# Side-chain changes in a minibinder for a DUF6457 protein

The target is a DUF6457 domain-containing protein from Actinomycetes.

Target sequence: MLEEWIKAVCQELGLDPGEVDRRLVLDLARDVAHGVARPGAPLTAFLLGLAVGRGASARDAAARITEMAEGWKQEDGAPDAAQPPTGVA

Starting binder: NSNSSADKKRKMRDFLQILKKLKKIEESDDAKEQEKLAKEVFELLAKILDDKDFDKILKILEEFMKNATPREFKYGARNFLAALMYVMANG

Here is the predicted structure of the unmutated complex.
Amino acid sequence: MLEEWIKAVCQELGLDPGEVDRRLVLDLARDVAHGVARPGAPLTAFLLGLAVGRGASARDAAARITEMAEGWKQEDGAPDAAQPPTGVA
Amino acid sequence: NSNSSADKKRKMRDFLQILKKLKKIEESDDAKEQEKLAKEVFELLAKILDDKDFDKILKILEEFMKNATPREFKYGARNFLAALMYVMANG
Repeated sequence: MLEEWIKAVCQELGLDPGEVDRRLVLDLARDVAHGVARPGAPLTAFLLGLAVGRGASARDAAARITEMAEGWKQEDGAPDAAQPPTGVA
Repeated sequence: NSNSSADKKRKMRDFLQILKKLKKIEESDDAKEQEKLAKEVFELLAKILDDKDFDKILKILEEFMKNATPREFKYGARNFLAALMYVMANG
């Protein structure tokens, strides 16, 4: 599977997201991809990493970015990122 | 017209190049080298996702990268990888 392949490649390359709050980053990636654009997700996660490296709280920075992404979708018209109804996808 | 095998092959090659460059960022302690590698990663991402508005985003990223330290680049690269895996798996 593609996911297993990516994990194997990361392990081979020594890319270890252990110091990264994986769930926080993945939740942020979802919010940005839906609220802004899919390529924005990895770029925003990169910026979060810079901020964390400078000593910022990952939780605080991610919360601010999520608020920005929610406002951003009004500007860019990303209807796929519109809130789904409460039904099952 | 979206059924191009050559396009999928190019995307896989570009993805592998991204991973290789992220590894070089992780192994480097030279912020100038890391900035160059990060720009190359972002350009490859734009090609993979076929997003032409990416130039505006790159200008913003360049501003933040000018002041970044090697530690910051390493944290950024790790987060980028995690989010990239999410986008590729879901898109």

All structures and binding effects here are computed rather than measured, so they may be mistaken.

## L61Y and R78K

The first mutant combines L61Y and R78K, and is predicted to destabilize the complex relative to its parent, the starting binder. In the parent, L61 on helix 3 rests against target L43 and L47, while R78 on helix 4 forms a salt bridge with target E19.

The mutant cannot be placed reliably on the target. Tyrosine may be too bulky among those leucines, or lysine may reach the glutamate less well. Neither change is kept.

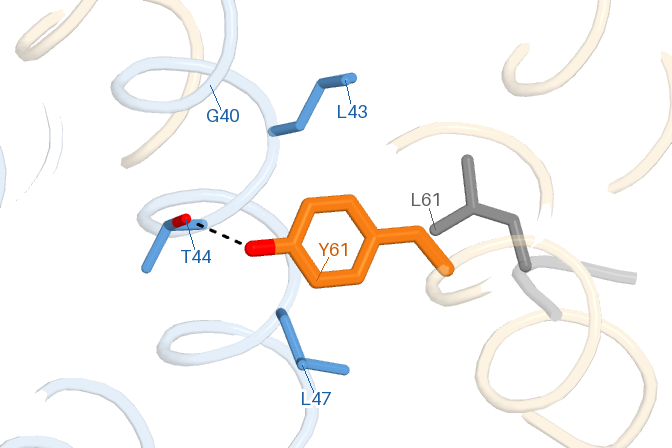
L61Y beside target L43, T44 and L47, with the old side chain in gray, the new one in orange and target residues in blue. Throughout, dashed lines are the polar contacts of just the one model drawn; the text counts only contacts that most of the models share.

## F42V

On helix 2, F42V is computed to be unfavorable. The parent's phenylalanine lies against target L43 and F46. The mutant's binding geometry is uncertain, but valine probably covers less of this hydrophobic patch, and its branched shape is less suited to a helix. The parent stays.

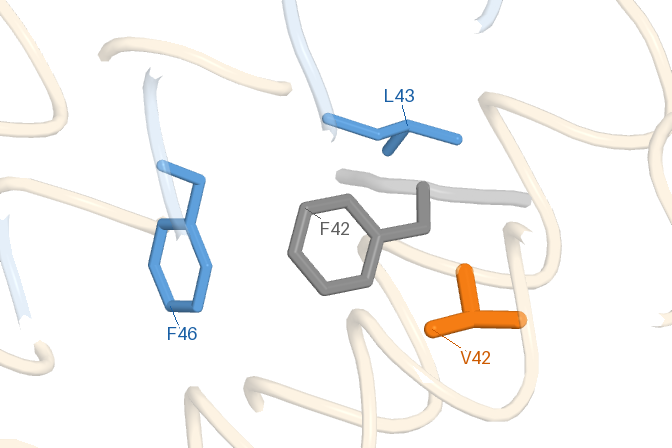
F42V, overlaid on the parent's pose, near target L43 and F46.

## G76Y

G76Y, on helix 4, is expected to hurt badly. The glycine only grazes target A45, F46, G49 and L50, and no dependable arrangement emerges with tyrosine. Having no side chain probably lets this spot sit close to the target helix, where a large ring would force the two apart. Glycine is retained.

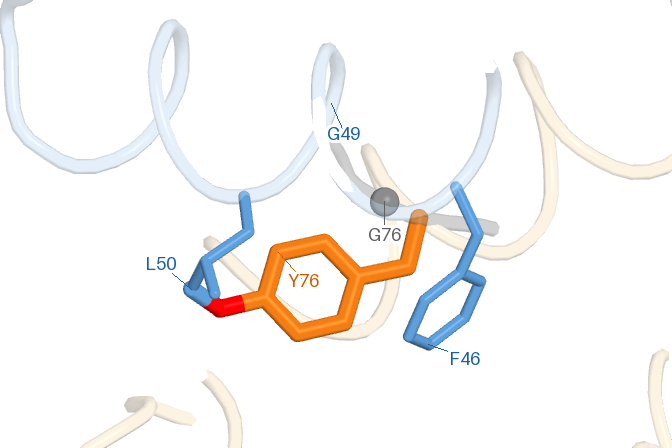
G76Y with target F46, G49 and L50.

## F54A and V87A

Together, F54A and V87A are predicted to be very harmful. F54 on helix 3 contacts target L43, and V87 on helix 4 brushes target R38, A41 and P42. The double alanine mutant has no convincing placement. Lost hydrophobic bulk, at the interface or within the binder, is a plausible cause, though the blame cannot be divided. Both changes are dropped.

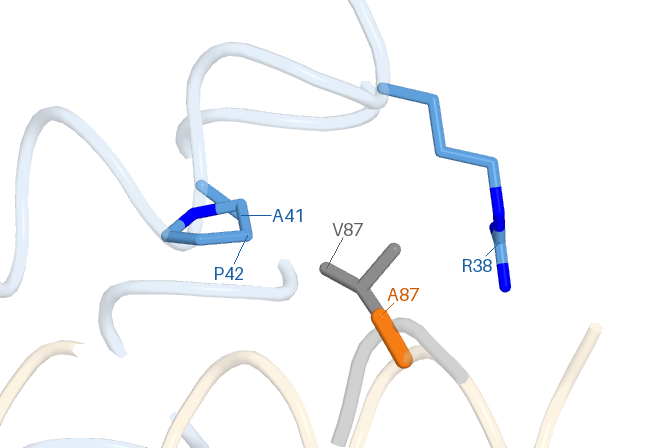
V87A near target R38, A41 and P42.

## L49F

L49F is predicted to stabilize the complex. Leucine at this helix 2 position meets target P39, while phenylalanine keeps that contact and extends to target R38. A flat ring can lie against both a proline and the long arginine side chain, which may explain the gain.

On helix 4, binder L84 also picks up target P42, and binder V87 settles against target R38. This mutant becomes the parent.

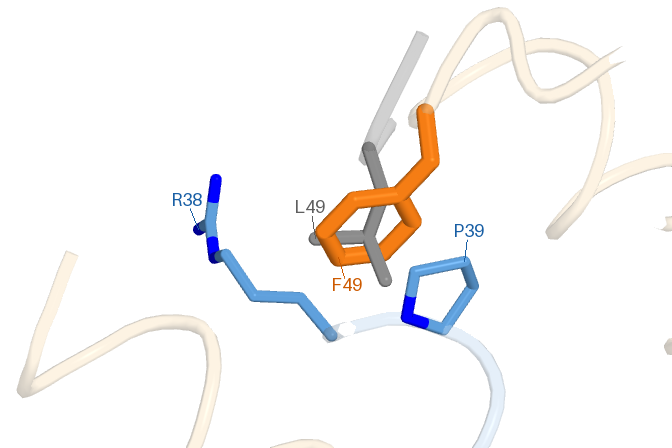
L49F beside target R38 and P39.

## E72L and F80W

The helix 4 pair E72L and F80W is computed to be strongly unfavorable. E72 lies along target L50, G53 and R54 and forms a salt bridge with that arginine, while F80 sits on target P42 and F46.

The new contacts cannot be trusted. Leucine cannot form the salt bridge, however, and tryptophan may overfill the phenylalanine's space, so either could be responsible. The parent is unchanged.

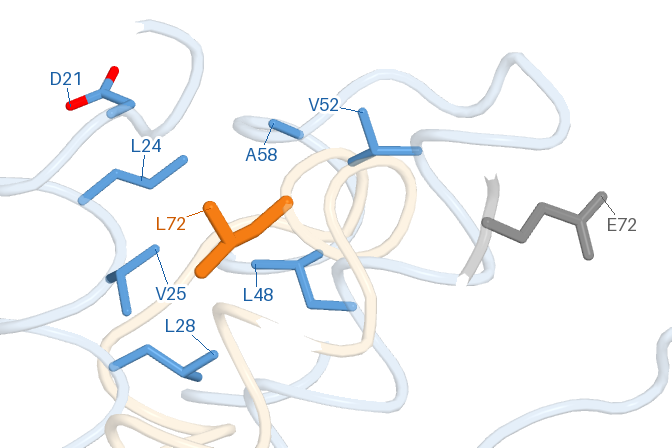
E72L, superimposed on the parent's pose, with target residues including D21, V25, L48 and V52.

## N79Y and Y86W

Combining N79Y with Y86W is predicted to be harmless, with no clear benefit. On helix 4, N79 touches target V25 and A45 and hydrogen-bonds to the A45 backbone. Tyrosine gives up that bond but spreads over target V20, V25, A45, L48, G49 and V52. At binder position 86, tryptophan meets target L26, A29 and R30, just as tyrosine does.

The broader coverage may be offset by the lost bond or by a cost of the tryptophan. The pair is not adopted.

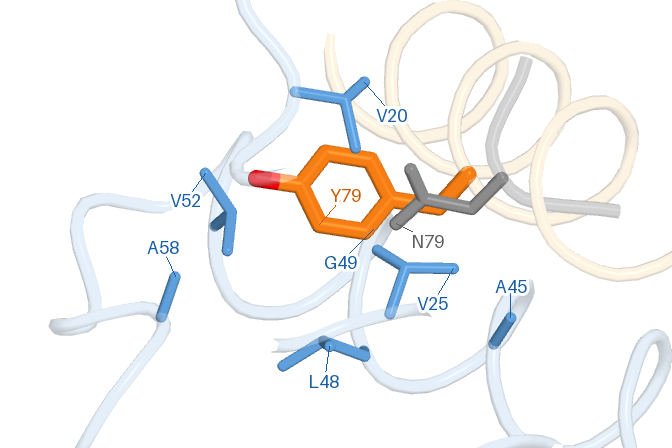
N79Y among target V20, V25, A45, L48, G49 and V52.

## R78L

R78L is predicted to destabilize the complex severely. In the current parent, this helix 4 arginine only skims target D16, E19 and V20, and the leucine mutant cannot be positioned with confidence. Such light contacts do not explain so large an effect, although longer-range attraction to the acidic residues could matter. Arginine stays.

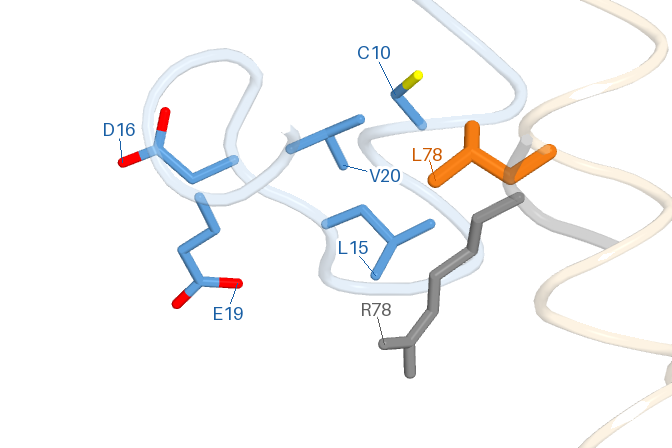
R78L near target L15, D16, E19 and V20.

## F80M and G91R

The mutant carrying F80M and G91R is expected to hurt. Methionine retains the phenylalanine's contacts with target P42 and F46. At the binder's C terminus, G91 has a backbone hydrogen bond to target R38, whereas the new arginine puts a positive charge close to that positive residue.

Binder L45 also loses target P39, P42 and L43, although binder K23 gains a hydrogen bond to the target L13 backbone and binder A82 reaches target V25. Charge repulsion and looser packing could each contribute. Neither change is carried forward.

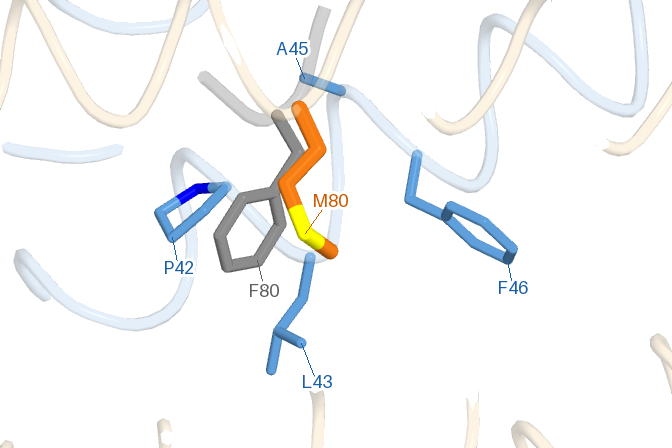
F80M with target P42, L43, A45 and F46.

## L22E and F64Y

L22E with F64Y is predicted to be highly harmful. L22 on helix 1 makes glancing contact with target L15. F64 on helix 3 leans on target L47, and its backbone hydrogen-bonds to target R54.

With no reliable model of the bound mutant, the cause is open. One possibility is that glutamate brings a charge into hydrophobic surroundings and disturbs the binder's fold. The parent remains.

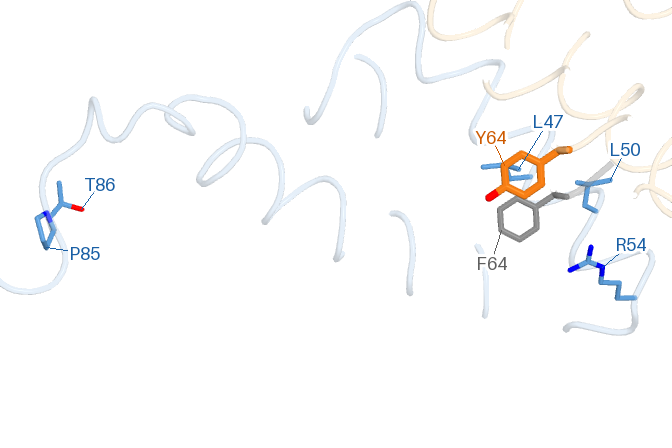
F64Y near target L47, L50 and R54.

## L45H and G91P

L45H and G91P together are computed to be favorable. On helix 2, histidine preserves the leucine's contacts with target P39, P42 and L43 and adds a hydrogen bond to the P39 backbone. The terminal proline gives up glycine's backbone bond to target R38, but the backbone of binder N90 takes over that role.

Binder V87 gains target P42, while binder F49 loses target R38 and binder L61 loses target L43. Histidine's ability to pack and hydrogen-bond at once is an appealing explanation, though proline may contribute too. Both changes enter the parent.

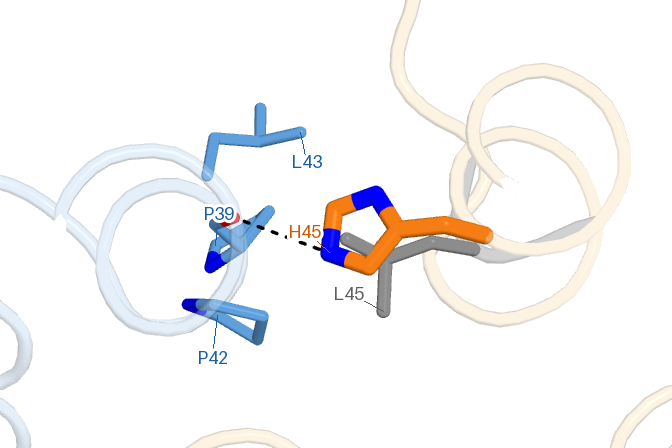
L45H beside target P39, P42 and L43.

## F80N and L81A

The adjacent helix 4 changes F80N and L81A are predicted to be harmful. Asparagine still touches target F46, but trades the ring's packing against target P42 for a hydrogen bond to its backbone. Alanine loses the leucine's contact with target L15.

Binder H45 also lets go of target P39, and binder R71 loses its bond to the target G53 backbone. The new polar contact seems to be poor compensation for these losses, and the pair is set aside.

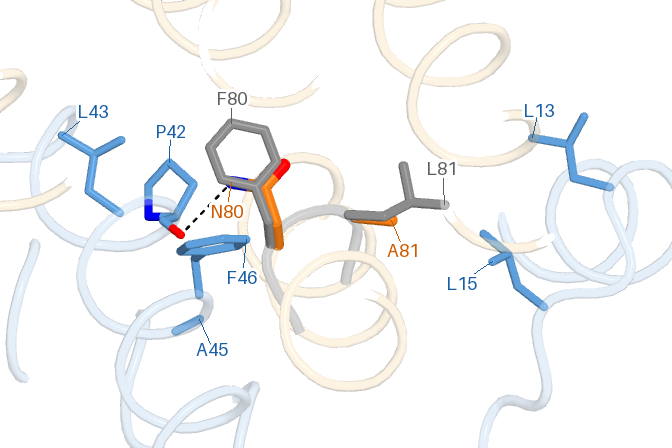
F80N and L81A with target L13, L15, P42 and F46.

## A82I

A82I is expected to help. The small alanine on helix 4 scarcely reaches target V25 and L26, whereas isoleucine nestles against both, along with target I6 and R22. Nearby, binder M85 gains target W5 and V9, and binder Y86 gains target L2.

The larger side chain appears to fill a mostly hydrophobic hollow that alanine leaves open. A82I is carried forward.

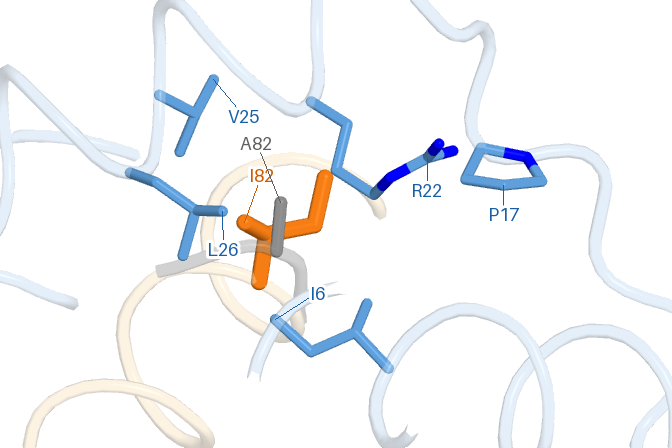
A82I among target I6, P17, R22, V25 and L26.

## F42S and N79Y

F42S combined with N79Y is predicted to stabilize the complex greatly. Serine gives up the phenylalanine's contacts with target L43 and F46. Tyrosine keeps the asparagine's neighbors, target V25 and A45, and adds target P17, D21, L48, G49 and V52. A hydrogen bond to target D21 replaces the one to the A45 backbone.

Binder R78 now rests on target L15 and P17, and binder L81 reaches target C10. Hydrogen bonds from binder K23 to target L13 and from binder F64 to target R54 disappear.

Tyrosine plausibly suits this site because its ring covers nonpolar surface while its hydroxyl finds a partner. Yet the earlier N79Y mutant, which lacks the D21 bond, is neutral, so the accompanying change or the newer parent probably matters. Neither change is tested alone, and both join the parent.

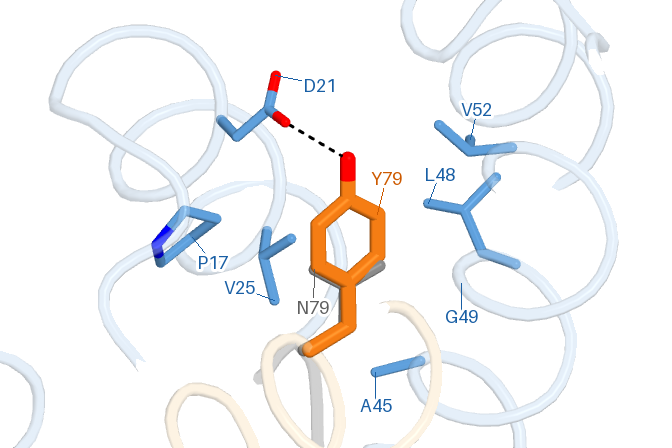
N79Y with target P17, D21, V25, A45, L48, G49 and V52.

## F64Y and F80Y

Adding hydroxyls through F64Y and F80Y is computed to be roughly neutral. At binder position 64, the ring keeps target L47 and adds L50. At position 80, it still meets target P42 and F46.

Both sites seem to tolerate a similar aromatic ring. This casts suspicion on L22E in the earlier pairing with F64Y, although the parents differ. The phenylalanines are retained.

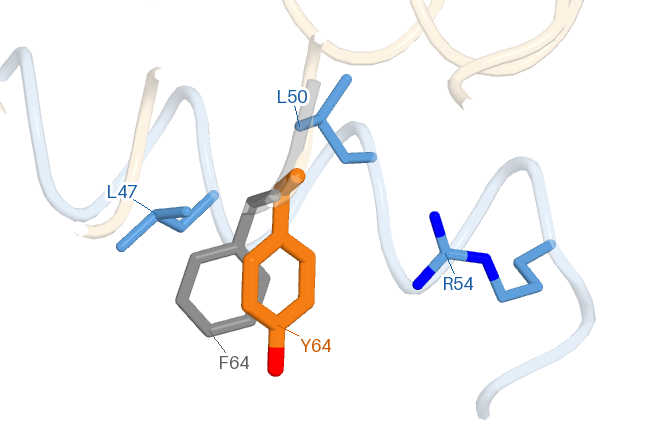
F64Y beside target L47, L50 and R54.

## Y75S

Y75S is expected to hurt a great deal. This helix 4 tyrosine lies across target G49, V52 and G53. Serine reaches only G49, hydrogen-bonding to its backbone.

Binder Y79 also loses target P17 and its bond to D21, and binder R78 loses target L15. In exchange, binder Y79 and I82 meet target V20, and binder K23 regains its bond to target L13. The target's glycines probably leave a flat surface that a ring covers far better than serine can. The change is not kept.

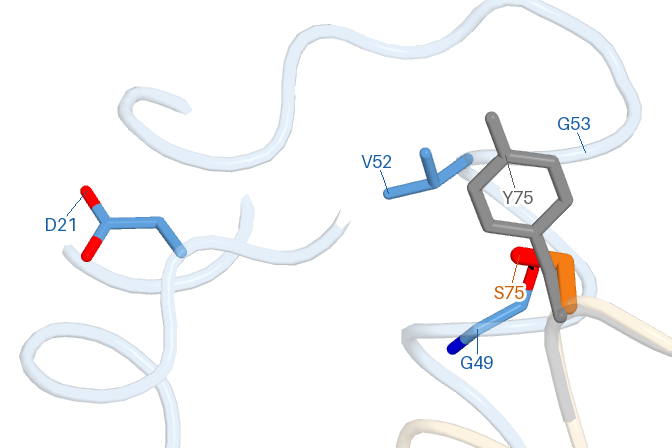
Y75S near target D21, G49, V52 and G53.

## The final design: F42S, L45H, L49F, N79Y, A82I and G91P

The best design of the series carries these six changes and is predicted to bind far more favorably than the starting binder, with a confidently modelled interface.

Final sequence: NSNSSADKKRKMRDFLQILKKLKKIEESDDAKEQEKLAKEVSELHAKIFDDKDFDKILKILEEFMKNATPREFKYGARYFLIALMYVMANP

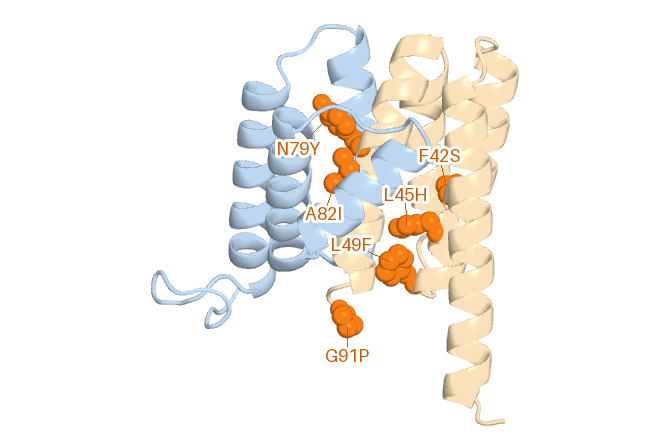
The whole final complex, with the target in pale blue, the binder in pale orange and side chains that differ from the start as orange spheres.

## What this target wants from a binder

The predictions favor a largely hydrophobic interface centered on binder helix 4. The clearest evidence comes from single changes, which support tyrosine at 75 over target G49, V52 and G53, a tiny glycine at 76, arginine at 78, and isoleucine at 82 against target I6, V25 and L26. Paired changes suggest tyrosine at 79, when it can bond to target D21, and phenylalanine or tyrosine at 80 against target P42 and F46.

On helix 2, the predictions favor phenylalanine at 49 near target P39 and, less certainly, histidine at 45 bonded to that proline's backbone. Position 42 has no simple rule: valine alone is computed to be unfavorable, yet the best design has serine.

Changes to avoid include a large ring at 76, leucine at 78 and serine at 75. Mutants that trim F54 and V87, remove the charge of E72, add a charge at 22 or place arginine beside target R38 are also predicted to be harmful, though each involves paired changes. New hydrogen bonds accompany predicted gains where the side chain keeps or extends its packing, as with binder H45 and Y79, and predicted losses where it sacrifices packing, as with S75 and N80.